# Designing a minibinder for an archaeal PadR regulator

The target is a DNA-binding transcriptional regulator of the PadR family, from Archaea. The binding site spans a helical face, a pair of strands and the adjoining loops.

Target sequence: MYDLTKFQRDILYVIAGQDEPHGLAIKDELEEYYENEIHHGRLYPNLDEVVDKGLVEKGKVDRRTNYYTITARGQRELEARREWEDQYVGELLSSTE

Starting binder, 82 residues: QSLREYREKLPDGRRKLAKKFPGYSDEELDRFTYFAYQDFREKFGIELDIEEAAKNFNVWIFDVDDEDLEDLEREFQEYLRQ

Here is the predicted structure of the unmutated complex.
């Protein structure tokens, strides 16, 4: 089981929710969520780390542009995280919306 | 659009290329940075305004793998021989 930072977890959700995003698409989505700029020096080392942990796979759109996909292991981690979250907020969020 | 104008808009990309490929003069580095920027624009549309395209290039170049940067430099060297 990996020990992800909050930022790395958010990266996983963005990649899982988009259709094979490239780095710019991930950056744009996170900046919209955070309502703040994200420097490449923060983004790409954290993206590489989740790739190194086997949670995300890096591929190529063309010979110079990478795209990212959630792996089967990454998907299982997200599923486990959601089940854990539901233990605490499931009743609250399933009540009258 | 002058190389000087692009030099001022592409500082992070210029710095990345200078670190990876030491030994270029300032003029050569400006030309290489612009060449890389043009390669980026072919993939992300010519229709972006210059401010948005430059901002995106300065981020994109850090997502390019080292071996792809080496290929880009080889293409630049071939371009210079024309």

All structures and effects described here come from computation, not experiment. Each mutant is built from, and compared with, the best design so far, called the reference.

## Helices 3 to 5 of the binder

Q: Do F40L, K43R and E75K leave predicted binding better or worse than in the starting design?

A: Worse. In the starting binder, Phe40 packs against target Leu24, Lys43 pairs with target Asp62, and Glu75 forms salt bridges with target Arg63 and Arg64. The mutant cannot be placed reliably on the target. Putting lysine near two arginines may cause repulsion, though the three effects cannot be separated.

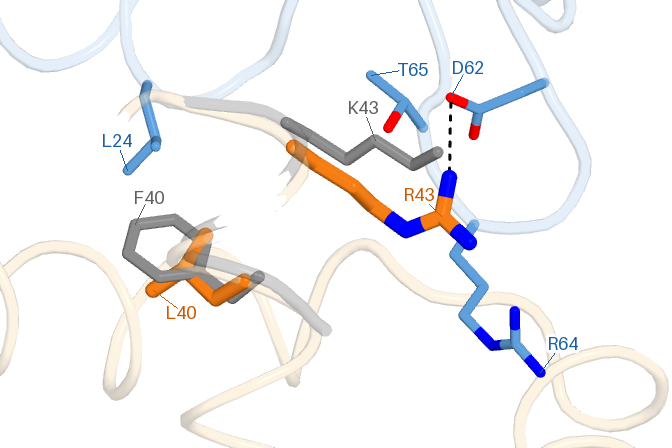
K43R and F40L near target Leu24, Asp62, Arg64 and Thr65, with old side chains gray, new ones orange and target residues blue. Here and below, any dashes link polar atoms that lie close in one sampled model; the text follows the consensus of the predictions, so the two can differ.

Q: What is the predicted binding consequence of F44V, D63L and L72E?

A: Greatly reduced binding, with no dependable model of the complex. Binder Phe44 normally rests against target His22 and Thr65, and binder Leu72 against target Arg64. Binder Asp63 hydrogen-bonds to target Tyr68, which a leucine side chain cannot do. Lost packing and lost polar contact may both contribute.

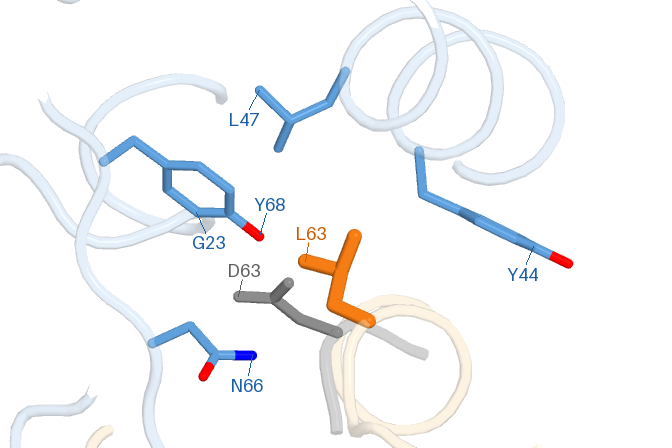
D63L beside target Gly23, Tyr44, Leu47, Asn66 and Tyr68.

Q: How do K43R and V59M look for predicted binding?

A: Promising: binding improves, and this mutant becomes the reference. In helix 4, binder Val59 touches target Leu24, Lys27 and Tyr44. The longer, flexible methionine keeps these contacts and also reaches His39, His40 and Leu43. Binder Arg43 retains the salt bridge to target Asp62, although it lies near the like-charged Arg64. Fuller packing by Met59 is a plausible explanation, but neither substitution is tested alone.

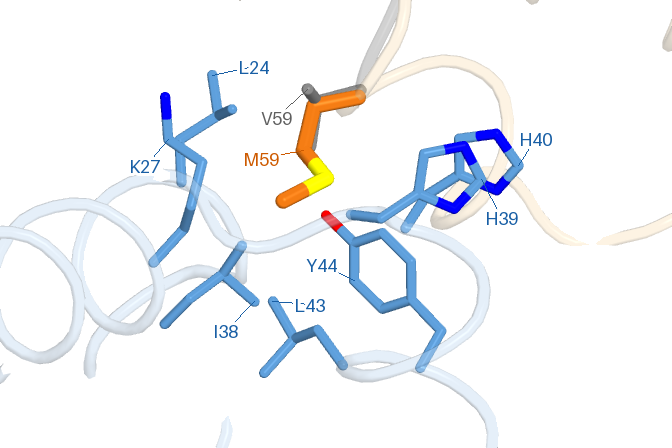
V59M among target Leu24, Lys27, Ile38, His39, His40, Leu43 and Tyr44.

Q: Is the W60Q mutant predicted to out-bind the reference?

A: Yes, and it is carried forward. Like tryptophan, binder Gln60 packs against target Leu24 and hydrogen-bonds to the backbone of Arg64. The differences lie nearby. Binder Arg43 trades its salt bridge for hydrogen bonds to target Thr65 and the Arg64 backbone, while binder Asp63 gains one to the target Gly23 backbone and binder Asn56 loses one to target Lys27. The smaller side chain may let its neighbours settle more favorably.

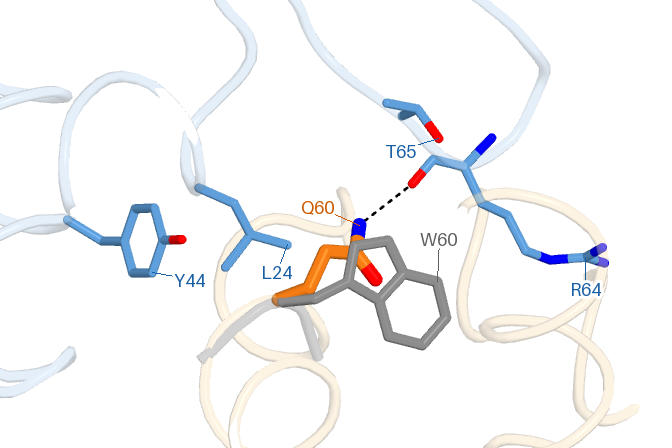
W60Q with target Leu24, Tyr44, Arg64 and Thr65.

## Positions outside the contact surface

Q: Does F32L gain or lose predicted affinity?

A: It gains affinity and becomes the reference. Neither phenylalanine nor leucine at this position in binder helix 3 makes lasting contact with the target. Binder Arg43 now packs against target Asp62, so a small repositioning of the helix is possible, but the effect appears indirect.

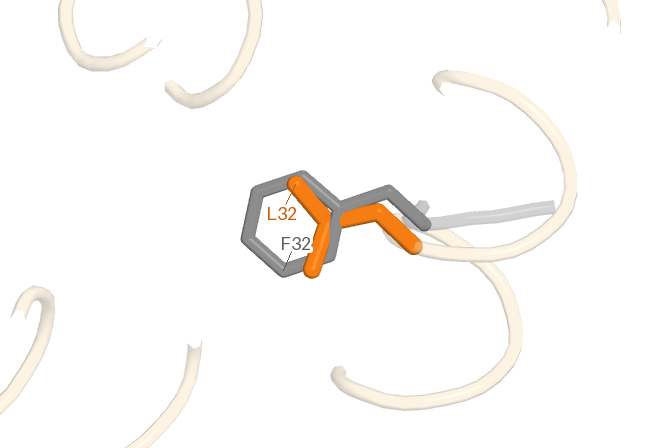
F32L, with no target residue near enough to show.

Q: Do R4K and R31Q make modelled binding better or worse?

A: Worse. These binder positions, in helices 1 and 3, stay clear of the target before and after. Binder Arg43 loses its packing against target Asp62, but the contacts do not reveal why.

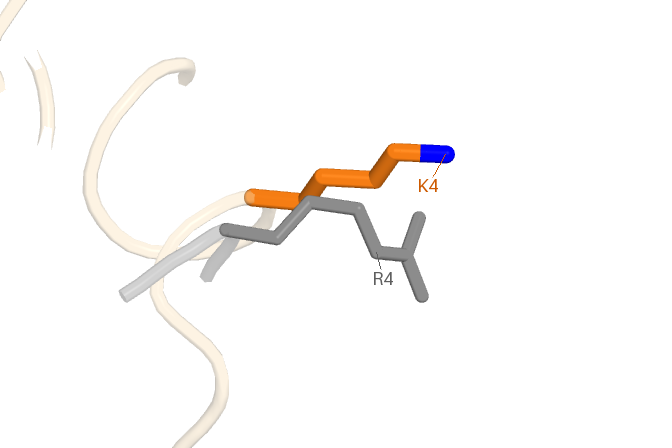
R4K, with no target residue in range.

## Around the target's strands and helical face

Q: What do D63G, L72A and E75G mean for computed binding?

A: Sharply reduced binding, and no trustworthy placement. In the reference, binder Asp63 packs against target Tyr44 and Tyr68 and hydrogen-bonds to Asn66 and Tyr68. Binder Leu72 lies against target Arg64, and Glu75 pairs with both target arginines. Trimming all three removes packing and charge together, and glycine may also loosen the helices.

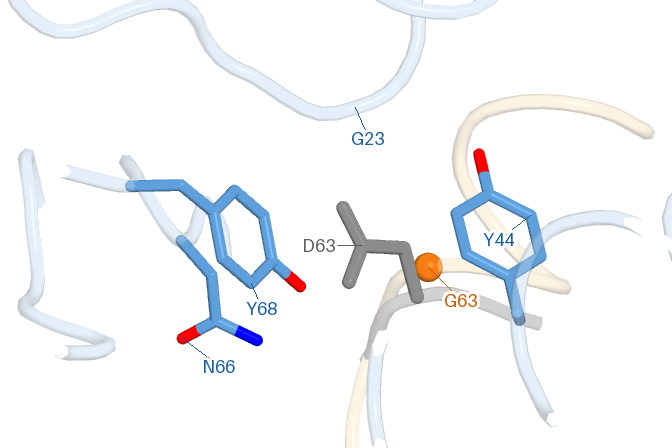
D63G, laid onto the earlier design's pose, with target Gly23, Tyr44, Asn66 and Tyr68.

Q: How does predicted binding look with A54Y and D66P?

A: Unremarkable, with binding about unchanged, so the reference stays. Binder positions 54, in helix 4, and 66, in helix 5, have no persistent target contact in either form, which may be why such different side chains are tolerated.

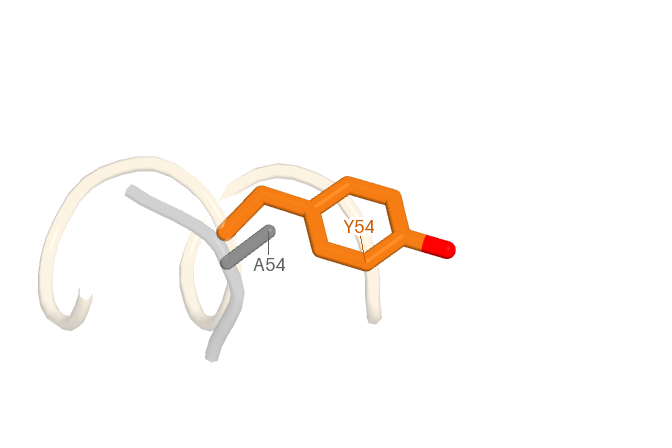
A54Y, with no target residue close enough to draw.

Q: Can the mutant with M59L, D68Y and E75R out-bind the reference in the model?

A: No, it falls far short, and its position on the target is uncertain. Branched leucine may not match the reach of binder Met59 across the target's helical face. D68Y removes the charge that pairs with target Lys60, and E75R puts a positive charge where the binder meets target Arg63 and Arg64. Any of these could contribute.

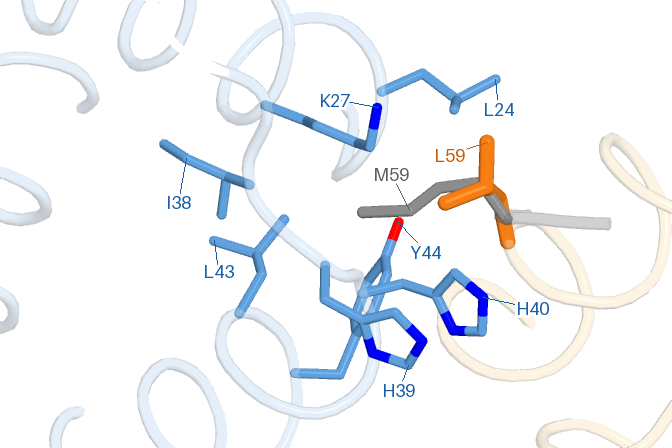
M59L among target Leu24, Lys27, Ile38, His39, His40, Leu43 and Tyr44.

## Facing the target's arginine loop

Q: Is affinity expected to rise or fall with D39E, F44M and D68E?

A: It falls steeply, and no reliable complex emerges. Binder Asp39 and Asp68 ordinarily pair with target Arg64 and Lys60, respectively, and binder Phe44 packs against target His22, Leu24 and Thr65. Both acids keep their charge but grow longer, while methionine replaces a flat ring. This suggests that shape matters as well as charge, without showing where.

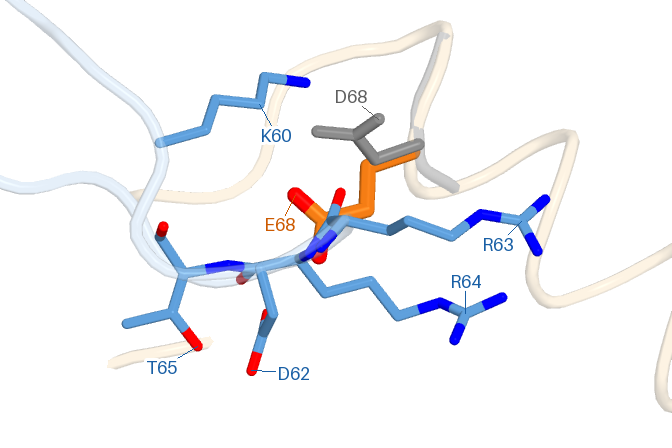
D68E, laid onto the earlier design's pose, with target Lys60, Asp62, Arg63, Arg64 and Thr65.

Q: Do D39E, R43K and E47G leave predicted binding better or worse?

A: Worse. Binder Glu39 keeps the salt bridge to target Arg64. Binder Lys43 pairs with target Asp62 and hydrogen-bonds to Thr65 and the Arg63 backbone, but it lacks arginine's bond to the Arg64 backbone and sits near that residue's positive charge. Binder Gln60 also switches hydrogen-bond partners, and binder Phe40 leaves target Leu24. Binder loop position 47 makes no steady contact either way. The cost cannot be assigned to one substitution.

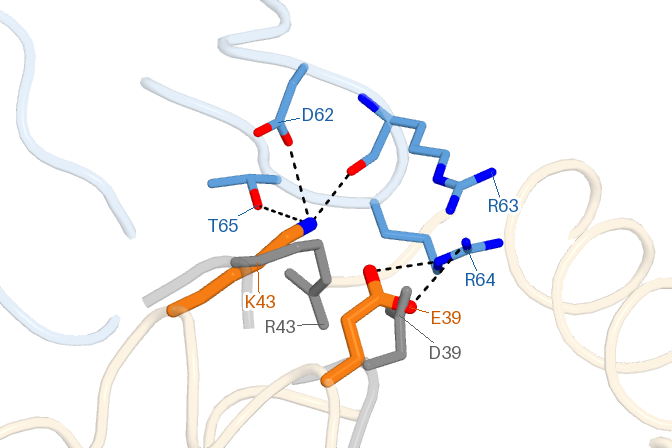
R43K and D39E beside target Asp62, Arg63, Arg64 and Thr65.

Q: What is the computed effect of R43M on binding?

A: Greatly reduced binding. Binder Met43 still packs against the target, at Asp62 and Thr65, but cannot reproduce arginine's hydrogen bonds to Thr65 and the Arg64 backbone. This single substitution suggests that length alone is not enough and that the polar, charged tip matters.

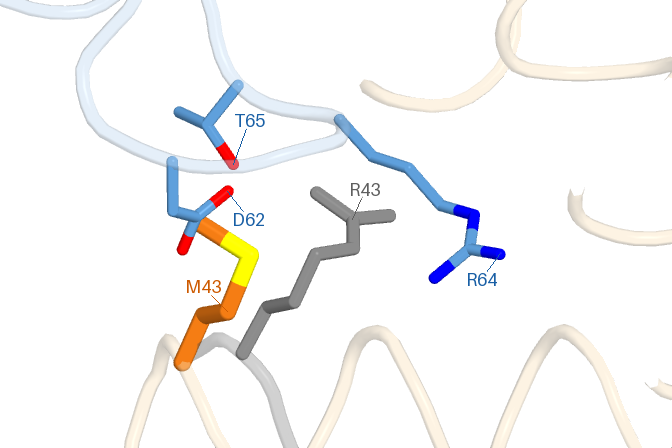
R43M with target Asp62, Arg64 and Thr65.

Q: How do R43N and L72W look for modelled binding?

A: Very poor; binding deteriorates sharply. Binder Asn43 is polar but apparently too short, making no lasting target contact. Binder Trp72 packs against target Arg64 as leucine does, while binder Gln60 loses its bond to that residue's backbone. Given R43M, losing the arginine is the likely cause, although tryptophan may add to it.

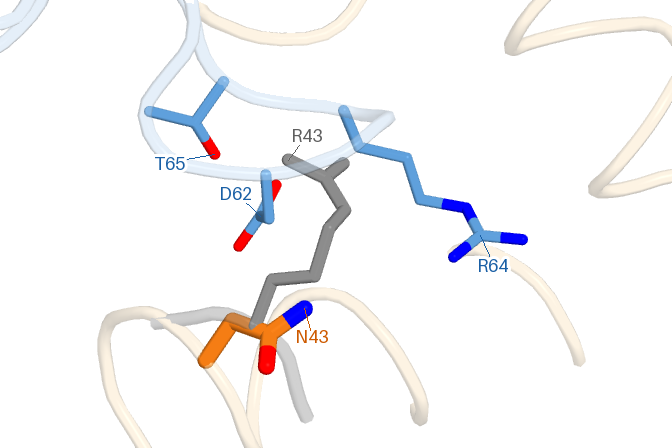
R43N with target Asp62, Arg64 and Thr65.

## Binder helix 4 and its surroundings

Q: Is I50D predicted to out-bind the reference?

A: No, it falls short. Neither residue at binder position 50 has a steady target contact, yet binder Arg43 stops packing against target Asp62. Replacing a hydrophobic side chain with a charged one could disturb the binder's own fold, though the contacts do not establish this.

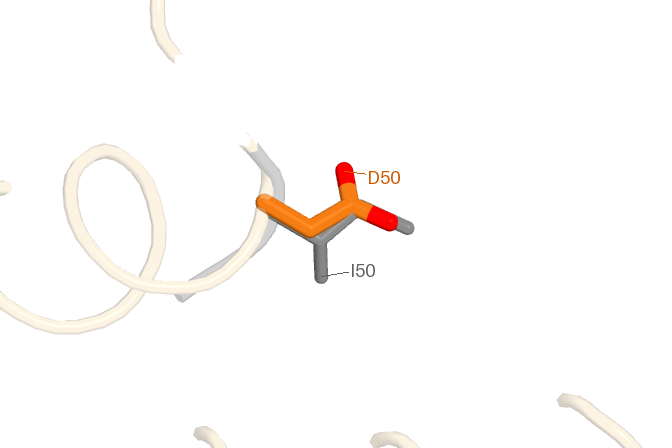
I50D, with no target residue within drawing distance.

Q: Does F62M gain or lose computed affinity?

A: It loses a great deal. Binder Met62 touches target His40 and Tyr44 just as phenylalanine does, but a flexible chain probably fits these rings less well than another ring. Binder Arg43 also gives up its bond to the target Arg64 backbone and returns to a salt bridge with Asp62. A new hydrogen bond from binder Asp12 to target His40 evidently does not compensate.

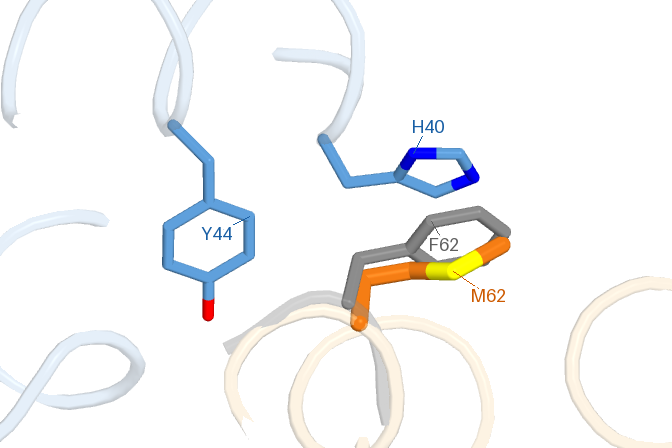
F62M against target His40 and Tyr44.

## The binder's supporting helices and loop

Q: Does R41L leave predicted binding better or worse?

A: Neither; binding looks about equal, and the substitution is not adopted here. Position 41 in binder helix 3 makes no steady target contact. Around target Arg64, binder Asp39 gains packing, Asp68 loses it and Arg43 moves nearer the like charge, with little net effect.

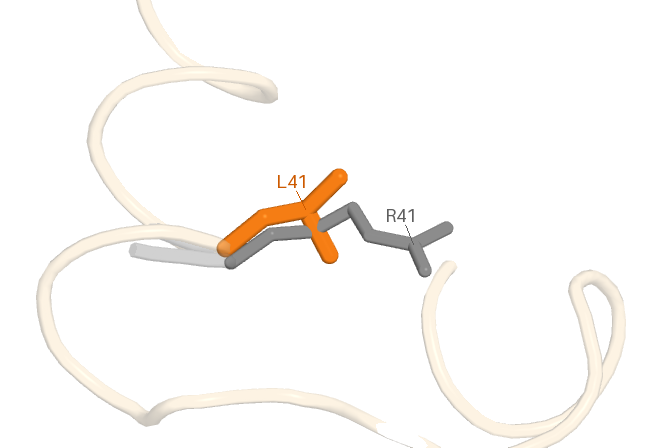
R41L, with no target residue near enough to appear.

Q: What is the predicted binding consequence of combining R41L, I46E and A54Y?

A: Enhanced binding, and all three are carried forward. None of these binder positions holds a target contact, and binder Phe40 even loses its packing against target Leu24. R41L alone changes little, as does A54Y alongside D66P, which points to I46E in the loop or to the combination. Extra negative charge might suit this basic site, but the contacts leave the gain unexplained.

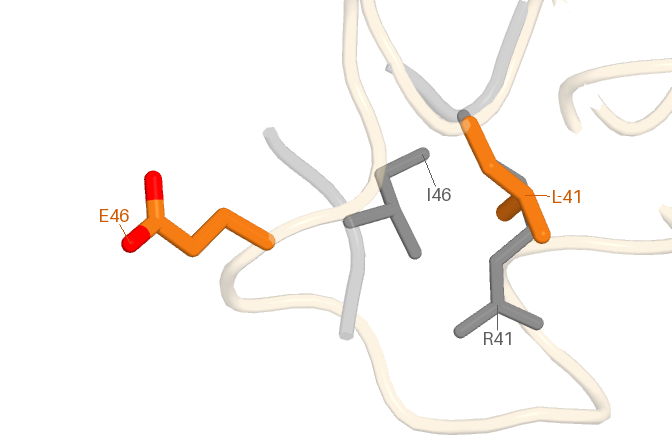
R41L and I46E, with no target residue in range.

Q: How do K9L and E73A look for predicted binding?

A: Unremarkable, with binding essentially unchanged, so neither is kept. These positions in binder helices 1 and 5 make no lasting contact with the target before or after, and removing their charges has no evident net effect.

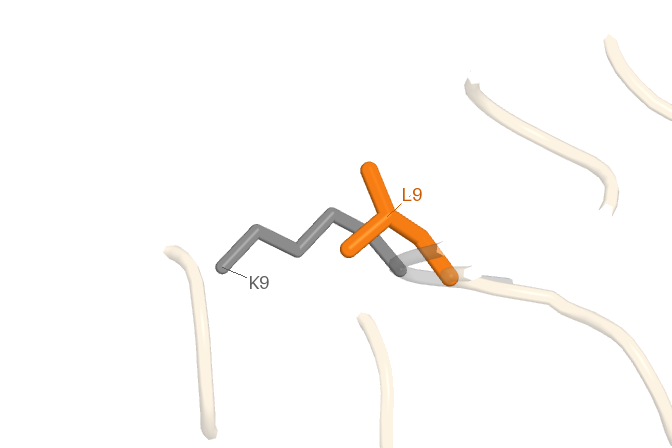
K9L, with no target residue close enough to show.

## What this target wants from a binder

The best design carries F32L, R41L, K43R, I46E, A54Y, V59M and W60Q. Its complex is modelled with confidence, and it is predicted to bind far better than the starting design.

Final binder: QSLREYREKLPDGRRKLAKKFPGYSDEELDRLTYFAYQDFLERFGEELDIEEAYKNFNMQIFDVDDEDLEDLEREFQEYLRQ

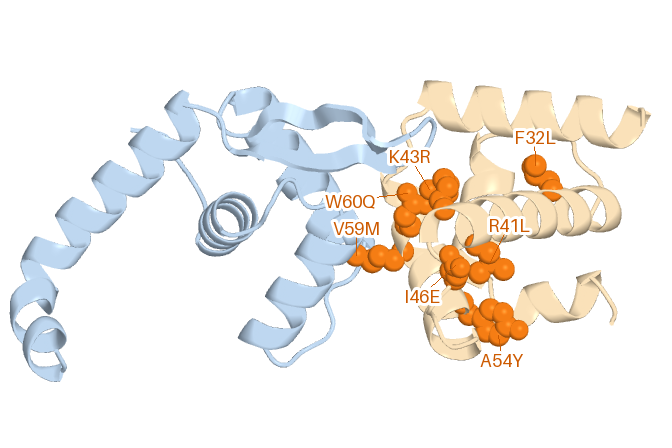
The whole final complex, with the target pale blue, the binder pale orange and side chains that differ from the start as orange spheres.

On the target's helical face, the predictions favor a long hydrophobic side chain at binder position 59, where methionine reaches from target Leu24 to Tyr44, and an aromatic ring at binder position 62, against target His40 and Tyr44. At binder position 60, glutamine is preferred to bulky tryptophan. Binder Phe44 adds packing against target His22, Leu24 and Thr65.

Along the strands and arginine loop, they favor arginine at binder position 43, which has both the reach and the hydrogen-bond donors for target Thr65 and the Arg64 backbone. Binder Asp63 bonds to target Gly23, Asn66 and Tyr68. Binder Asp39, Asp65, Asp68 and Glu75 answer the positive charges of target Lys58, Lys60, Arg63 and Arg64, with binder Leu72 resting against Arg64. Support for these acids, Phe44 and Leu72 comes only from modelled contacts or combined substitutions.

The predictions argue against uncharged replacements for binder Arg43, methionine in place of Phe62, aspartate in place of Ile50 and, more tentatively, removing or reversing the acidic charges that face the target. Positions away from the interface also deserve testing, since they can shift predicted binding in either direction.